Client: The target is a histone acetyltransferase, and its site poses a mixed problem: a nonpolar helical patch lies among side chains of both charges. A small helical binder has to cover the greasy part without burying a charge that has no partner. Here are the sequences.
Target: MKVNIADLHPTQLYLSEKKLQDIQMLYQSAETNQVDPISILAFGDCLLITDGHHRAYQALLAGRDTISAEWDRDGGDELYHLYAQACEERKIYSVFDLEDRILAQDGYEAKWYNWCDGFNQAATLLLKR
Starting binder: MSFKERIRERRDEKMEELFEAAEDFDEELVDELEALMSSFDSILNLALRAPDFSESTYYSLADVYKRRFEAVFGDDEELFEAFLDLLDFRD

Co-folded model of the target and the binder:
Amino acid sequence: MKVNIADLHPTQLYLSEKKLQDIQMLYQSAETNQVDPISILAFGDCLLITDGHHRAYQALLAGRDTISAEWDRDGGDELYHLYAQACEERKIYSVFDLEDRILAQDGYEAKWYNWCDGFNQAATLLLKR
Amino acid sequence: MSFKERIRERRDEKMEELFEAAEDFDEELVDELEALMSSFDSILNLALRAPDFSESTYYSLADVYKRRFEAVFGDDEELFEAFLDLLDFRD
């Protein structure tokens, strides 16, 4: 299905420059290519991205109003809601708000992966209550 | 003062003290410390909003970050002691 990029809410604090470059190359060869749909969850009046932040950002840069999406079937909605709140604490409400959070791949691994490892374990403990 | 109030009142100062202890670290280590503490700060915000938050729940959450901090920074005794102090809101 097609969704408005303006309705997308991040669940990541950072983007990888390398991953963005890889997606950009897919868009540049677009006459036969189809970028895979992003994965989303309902969240109030907006849609949480659960997979595909880099695709959504590149679509925004390409001047697109919409992107192909599909509903996330794997569960874990409550955990993604907590990630969305972490984004909001940092004033990240839309895909555009990630523009100042693009890191080289080594920085992305040092900051984002380490951030997630602690957060996933602690949030899981908090949610089990 | 309640346990939640001690956290709200003291967390910023303790965070400043931790990063002062790390001021001579190279950029990569500072980035790792910032990520770890940014993650903990977000968990703490979630926990403080929970109406059933308890001291026991807090220390279970803190143990996650204690283990992760120890894995990355355990060789620096001064920094590790500052981190343990950051986690401790008991009077």

Consultant: Bear in mind that every structure and every verdict on binding here is computed; nothing has been measured. In the starting model, the binder's helix 2 does most of the work. Its Ile43 and Leu46 cover target residues such as Leu82, Phe119 and Ala122, while its Ser38 and Ser42 hydrogen-bond to Arg90. Asp31 pairs with the target's Lys111, and Asp52, in the loop after helix 2, pairs with Arg129. Helix 3 adds Leu61, Tyr65 and Arg68. This is our first reference.

Client: Take Glu32→Gln + Ile43→Met, both on helix 2. Does this mutant strengthen binding to the target?

Consultant: No, binding is predicted to get weaker, so the reference stays. Residue 32 only grazes the target's Asn114 before and after. Ile43 touches Phe119, Ala122 and Ala123, whereas Met43 keeps only Ala122. That lost nonpolar contact may be the cost, though the swaps were tested together.

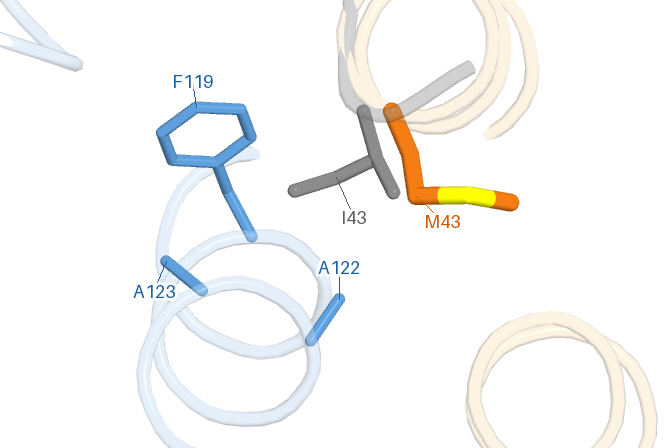
Ile43→Met, with the old side chain in gray, the new one in orange and the target's Phe119, Ala122 and Ala123 in blue. Throughout, dashed lines are the polar contacts of just the one model drawn; only those that persist from model to model count as bonds in the text.

Client: Next is Ala35→Gly + Glu70→Arg, on helices 2 and 3. Is this mutant better, worse or the same as the reference?

Consultant: Better, by prediction, and both swaps carry forward into a new reference. Ala35 rests on the target's Lys111; Gly35 touches it only lightly. Residue 70 has no lasting contact either way. Nearby, though, the binder's Glu34 now forms a salt bridge with Lys111, and Glu32 reaches Ala110. Perhaps the smaller residue 35 leaves room for these, but Arg70's share is unknown.

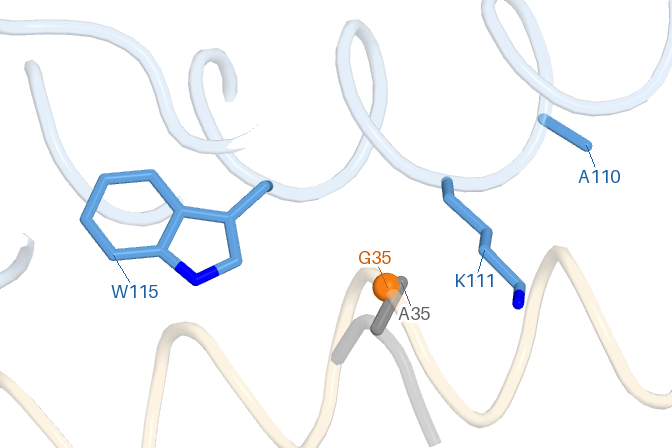
Ala35→Gly beside the target's Ala110, Lys111 and Trp115.

Client: On helix 3, try Ser60→Arg + Leu61→Val. Is binding enhanced?

Consultant: No, it is markedly diminished in the model, and the reference holds. Val61 still meets the same target residues as Leu61: Ala122, Leu125 and Leu126. Arg60, like Ser60, only skims Leu125. The losses lie elsewhere: Leu46 leaves Phe119, and Asp52 and Thr57 lose contacts with Arg129. Valine's smaller size may fill the patch less well, but the contacts don't fully explain so large a drop.

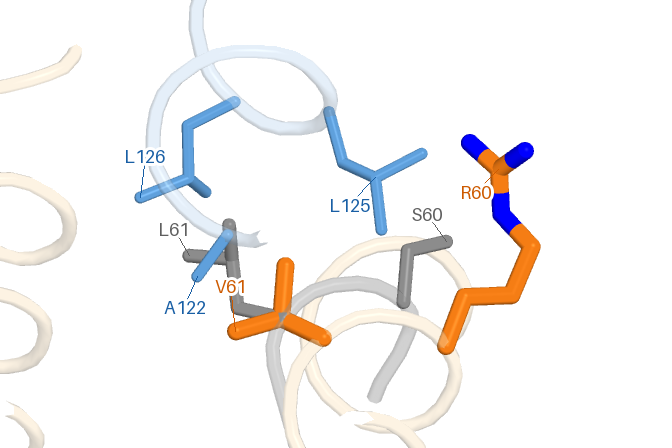
Ser60→Arg and Leu61→Val near the target's Ala122, Leu125 and Leu126.

Client: Now a mutant with four swaps: Asp31→Gln + Leu36→Phe + Ile43→Val on helix 2, and Ala50→Lys in the loop. Would you expect it to loosen the binder's hold?

Consultant: Yes, the predicted hold loosens, and the reference stays. Gln31 still lies against Lys111 but has no charge to pair with it. Val43 loses Ala123, and Phe36 merely brushes Asn114, as Leu36 did. Lys50 gains Leu126, yet Asp52 loses its salt bridge with the target's Arg129. A second positive charge near that arginine is a plausible problem, though no single swap can be blamed.

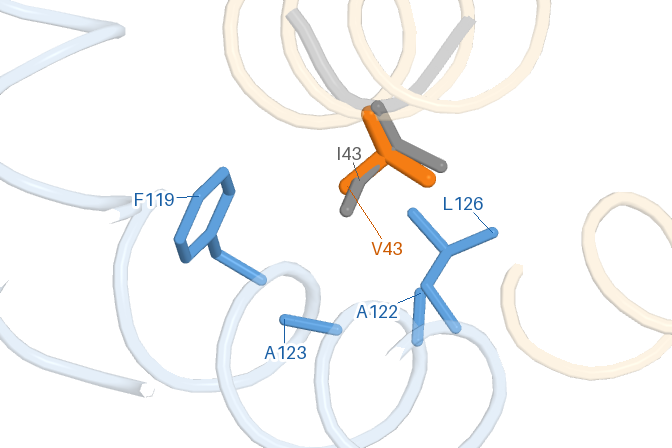
Ile43→Val facing the target's Phe119, Ala122, Ala123 and Leu126.

Client: What about Ser38→Asp + Asp63→Leu, on helices 2 and 3? Does that strengthen binding?

Consultant: No, binding is predicted to be much weaker, so the reference is unchanged. Ser38 hydrogen-bonds to the target's Arg90 and Trp115. Asp38 forms a salt bridge with Arg90 and lies against Trp115, but the hydrogen bond to Trp115 goes, as does Ser42's to Glu89. Residue 63 has no steady target contact in either form. The new charge pair looks favorable on paper, so the size of the loss remains largely unexplained.

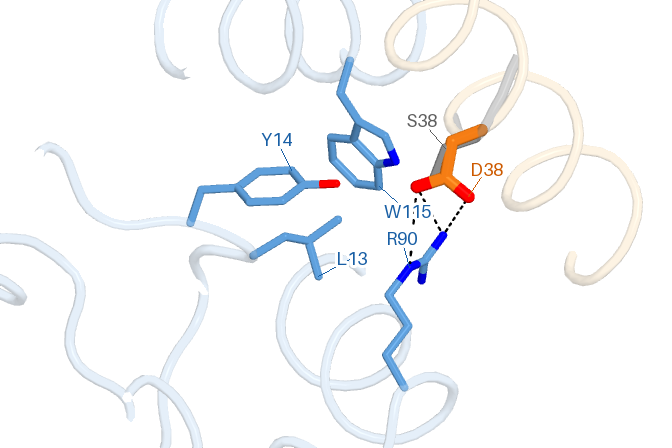
Ser38→Asp with the target's Leu13, Tyr14, Arg90 and Trp115.

Client: Gly35→Tyr + Asp52→Trp puts an aromatic residue on helix 2 and another in the loop. Is this mutant better, worse or the same as the reference?

Consultant: Much worse, according to the model; the reference stands. Tyr35 lies against the target's Tyr14 and Lys111, where Gly35 made only light contacts. Trp52 still covers Arg129 but cannot form Asp52's salt bridge. The binder also shifts, and Glu34 loses Lys111. Bulk at 35 and lost charge at 52 are both reasonable suspects.

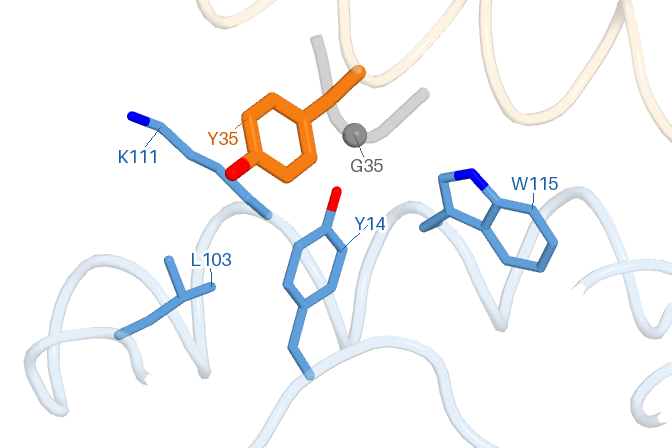
Gly35→Tyr with the target's Tyr14, Leu103, Lys111 and Trp115.

Client: Is binding enhanced by Ser38→Trp + Val64→Ser, on helices 2 and 3?

Consultant: No, it is strongly diminished by prediction, and the reference remains. Ser38's hydrogen bonds to Arg90 and Trp115 disappear, and Trp38 has only glancing contact with those residues and Tyr14. Ser64 still touches Gln121, as Val64 did. The likely trouble is that a large side chain replaces a small polar one without settling against anything.

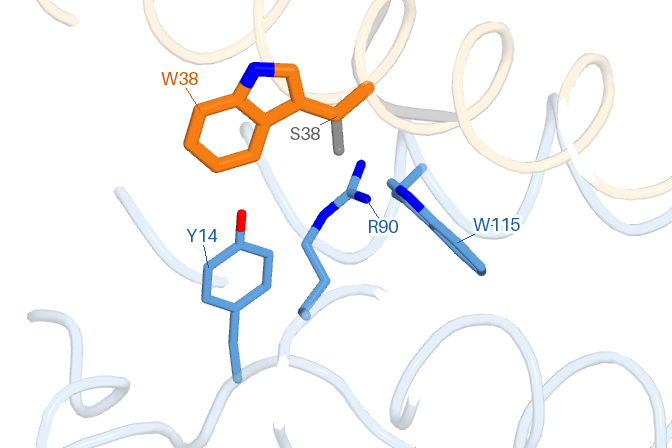
Ser38→Trp with the target's Tyr14, Arg90 and Trp115.

Client: On helix 3, would Tyr65→Met + Arg68→Tyr loosen the hold?

Consultant: Yes, the modelled hold loosens, and the reference is kept. Tyr65 hydrogen-bonds to the backbone of the target's Gly118 and Phe119; Met65 has no steady contact. Arg68 pairs with Asp117, while Tyr68 sits on Lys111, Asn114 and Trp115. The binder adopts a different pose, so the contacts can't be compared one for one, but neither replacement can supply the lost polar links in kind.

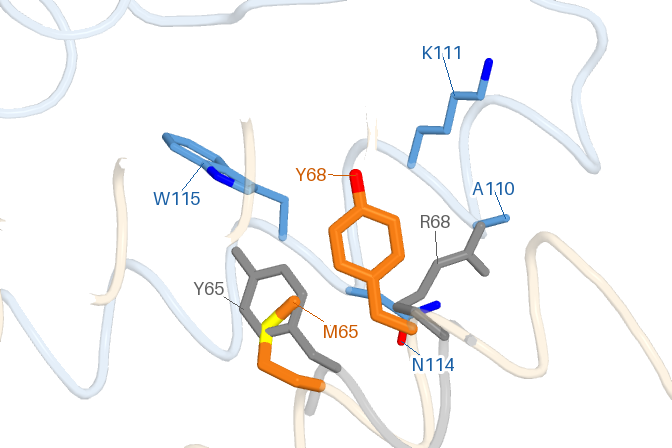
Tyr65→Met and Arg68→Tyr, with the old binder laid onto the new pose, near the target's Ala110, Lys111, Asn114 and Trp115.

Client: Back on helix 2, does Asp31→Asn + Glu32→Leu strengthen binding?

Consultant: No, predicted binding stays about the same, so the reference isn't replaced. Asn31 gives up the salt bridge with Lys111 but still rests on it. Leu32 keeps Glu32's contact with Ala110, and Arg68 gains a hydrogen bond to Asn114. Glu34 still pairs with Lys111, which may cushion the lost charge at 31.

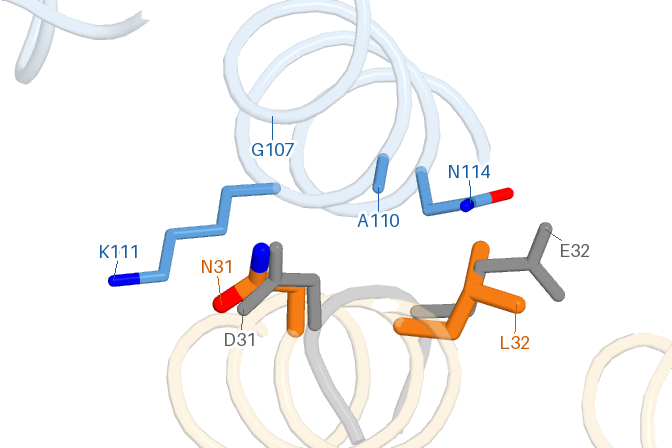
Asp31→Asn and Glu32→Leu with the target's Gly107, Ala110, Lys111 and Asn114.

Client: Then Glu34→Asp + Gly35→Glu + Ser42→Gln on helix 2, with Arg68→Gln on helix 3. Better, worse or the same as the reference?

Consultant: Much worse in the prediction; the reference stays. Asp34 loses Lys111, and Gln68 loses the salt bridge with Asp117. Glu35 finds charge partners in the target's Arg90 and Arg101, and Gln42 keeps Ser42's hydrogen bonds to Glu89 and Arg90 while adding Ala86. Even so, the pose is different. New polar contacts evidently don't make up for the whole change, but the four effects can't be separated.

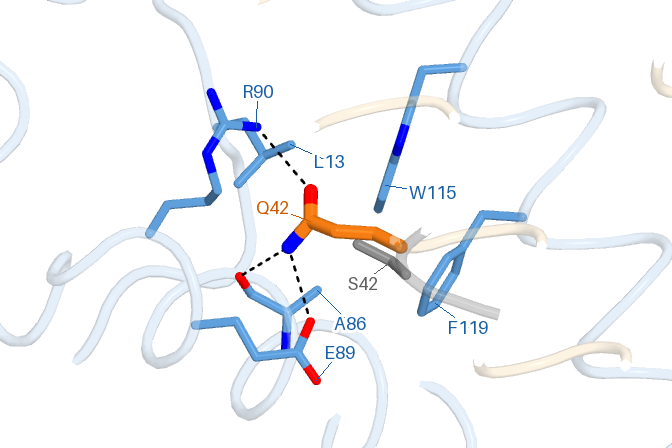
Ser42→Gln with the target's Leu13, Ala86, Glu89, Arg90, Trp115 and Phe119.

Client: Is binding enhanced by Glu32→Gln + Arg68→Lys?

Consultant: No, it is essentially unaltered by prediction, and the reference carries on. Gln32 still meets Ala110. Lys68 keeps both the contact and the salt bridge with the target's Asp117, as expected when one positive side chain replaces another.

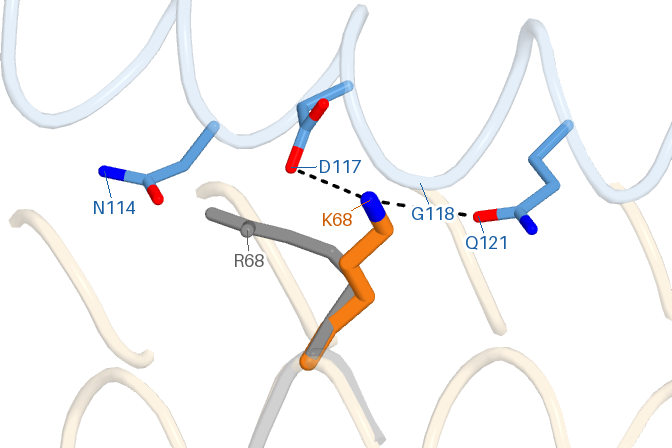
Arg68→Lys with the target's Asn114, Asp117, Gly118 and Gln121.

Client: Would Ser39→Ala on helix 2 + Asp52→Lys in the loop loosen the hold?

Consultant: Yes, by a wide margin in the model, so the reference holds. Ala39 still touches Trp115 but can't make Ser39's side-chain hydrogen bonds to the backbone of Trp115 and Phe119. Lys52 loses all steady contact, including the salt bridge with Arg129. Like charges repel, which probably counts against lysine there, though the loss at 39 may also contribute.

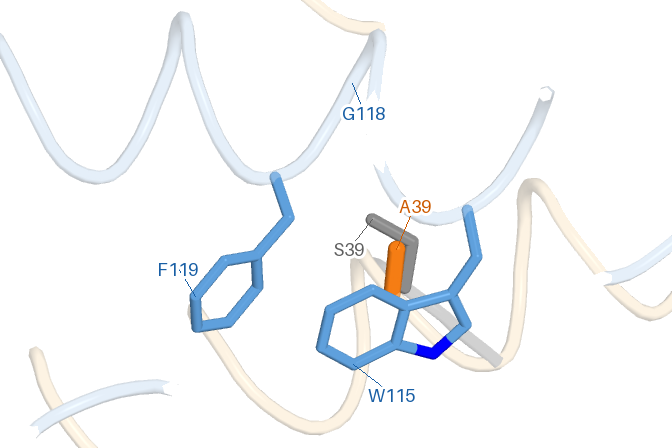
Ser39→Ala with the target's Trp115, Gly118 and Phe119.

Client: Consider Lys4→Arg on helix 1 with Ser38→Asp + Ser42→Thr + Asn45→Asp on helix 2. Does this mutant strengthen binding?

Consultant: No, predicted binding is about the same, and the reference stays. Residue 4 has no steady target contact. Asp38 pairs with Arg90 and this time keeps a hydrogen bond to Trp115. Thr42 holds Arg90 and touches Ala86, but loses Glu89. Asp45 gives up Asn45's hydrogen bond to Glu89 and sits near that like charge. Gains and losses may offset each other.

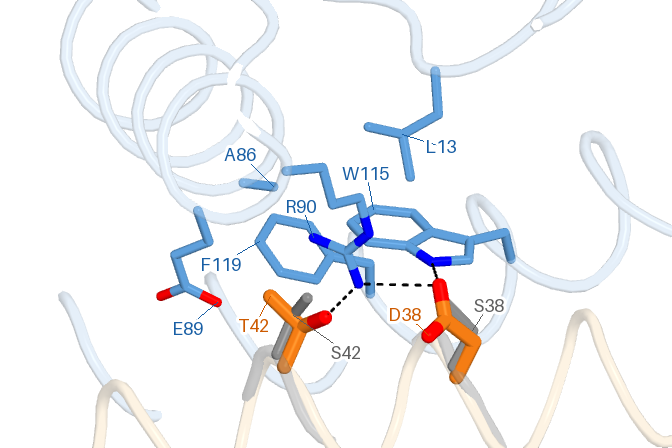
Ser38→Asp and Ser42→Thr with the target's Leu13, Ala86, Glu89, Arg90, Trp115 and Phe119.

Client: Now Glu32→Gln + Ile43→Met again, joined by Ala50→Leu in the loop and Thr57→Leu on helix 3. Better, worse or the same?

Consultant: Better, by prediction, and all four swaps enter the new reference. Met43 now touches Phe119, Ala122, Ala123 and Leu126. Leu50 covers Leu126 and Arg129, where Ala50 only grazed the arginine. Leu57 loses Thr57's hydrogen bond to Arg129 but stays against it. Gln32 keeps Ala110. Wider nonpolar cover is a likely reason, with the credit shared. The first pair fared worse in the original background, so its value seems to depend on its surroundings.

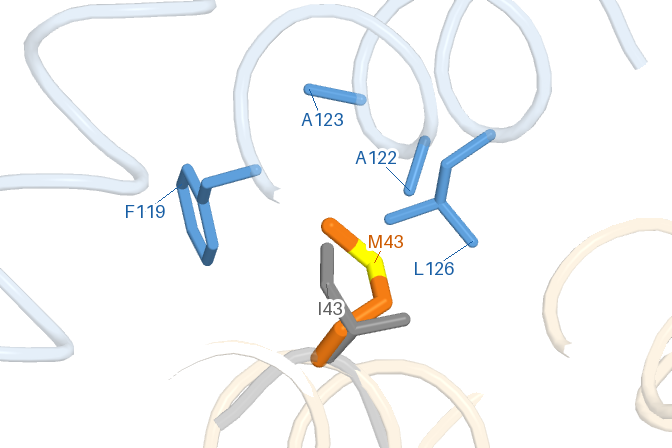
Ile43→Met with the target's Phe119, Ala122, Ala123 and Leu126.

Client: From there, is binding enhanced by Ser42→Thr + Leu46→Met on helix 2?

Consultant: No, it is essentially unaltered in the model, and the reference remains. Thr42 keeps the hydrogen bonds to Glu89 and Arg90 and adds Ala86. Met46 still covers Leu82, Gln85 and Phe119, and also reaches Ala86. These swaps preserve the chemistry: a small hydroxyl side chain at 42, a flexible nonpolar one at 46.

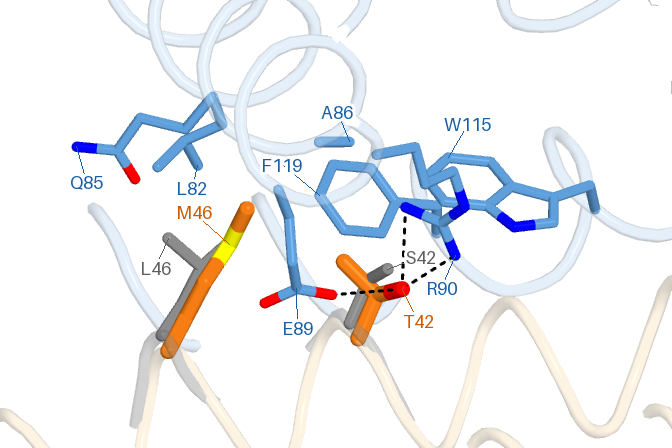
Ser42→Thr and Leu46→Met with the target's Leu82, Gln85, Ala86, Glu89, Arg90, Trp115 and Phe119.

Client: And Glu28→Asp + Ser38→Asp on helix 2 with Leu57→Trp + Leu61→Lys on helix 3: would that loosen the hold?

Consultant: Yes, greatly, by prediction, so the reference is kept. Asp28 loses a faint contact with Ala110. Asp38 pairs with Arg90 but loses Trp115. Trp57 moves from Arg129 to Ala122 and Leu125, and Lys61 trades Ala122 for a hydrogen bond to Gln121. The pose shifts, and Glu34 loses Lys111. A charged lysine is a doubtful fit for a nonpolar patch, but the swaps aren't separated.

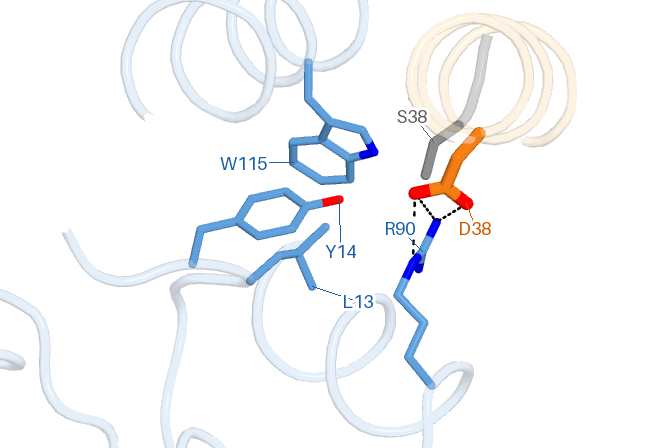
Ser38→Asp with the target's Leu13, Tyr14, Arg90 and Trp115.

Client: Which design ends up as the overall best?

Consultant: The reference that came out of the mutant with Gln32, Met43, Leu50 and Leu57, which also carries Gly35 and Arg70. It is predicted to bind better than the starting binder.
Final binder: MSFKERIRERRDEKMEELFEAAEDFDEELVDQLEGLMSSFDSMLNLALRLPDFSESLYYSLADVYKRRFRAVFGDDEELFEAFLDLLDFRD

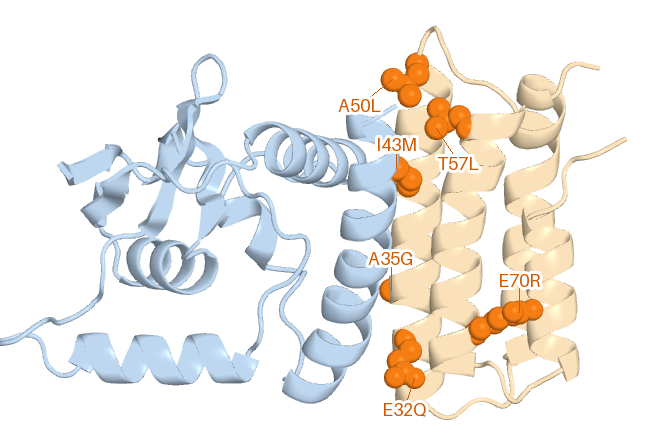
The whole final complex, target pale blue and binder pale orange, with the side chains that differ from the start as orange spheres.

Client: So what does this target want from a binder?

Consultant: The predictions favor a nonpolar core on the binder, at 43, 46 and 61, against the target's Leu82, Phe119 and Ala122. Methionine is tolerated at 46 and can serve at 43 in the right setting; both mutants that replace Leu61 do much worse. Leucines at 50 and 57 appear in the best design, extending cover towards Leu126 and Arg129.

Around that core, charges should match. An acid at 52 suits Arg129, and both mutants that remove it fall sharply. A base at 68 suits Asp117, with lysine doing as well as arginine. An acid at 34 suits Lys111, while 31 and 32 are more forgiving.

Small residues are favored at 35, and small hydroxyl ones at 38, 39 and 42. Aspartate at 38 does much worse in two mutants and holds level in one, so it is a risk rather than a rule. Tyr65 also seems worth keeping. Best avoided are bulk at 35 or 38 and positive charge beside Arg129. Most of these swaps were tested in company, so each lesson is a lead to check, not a proven cause.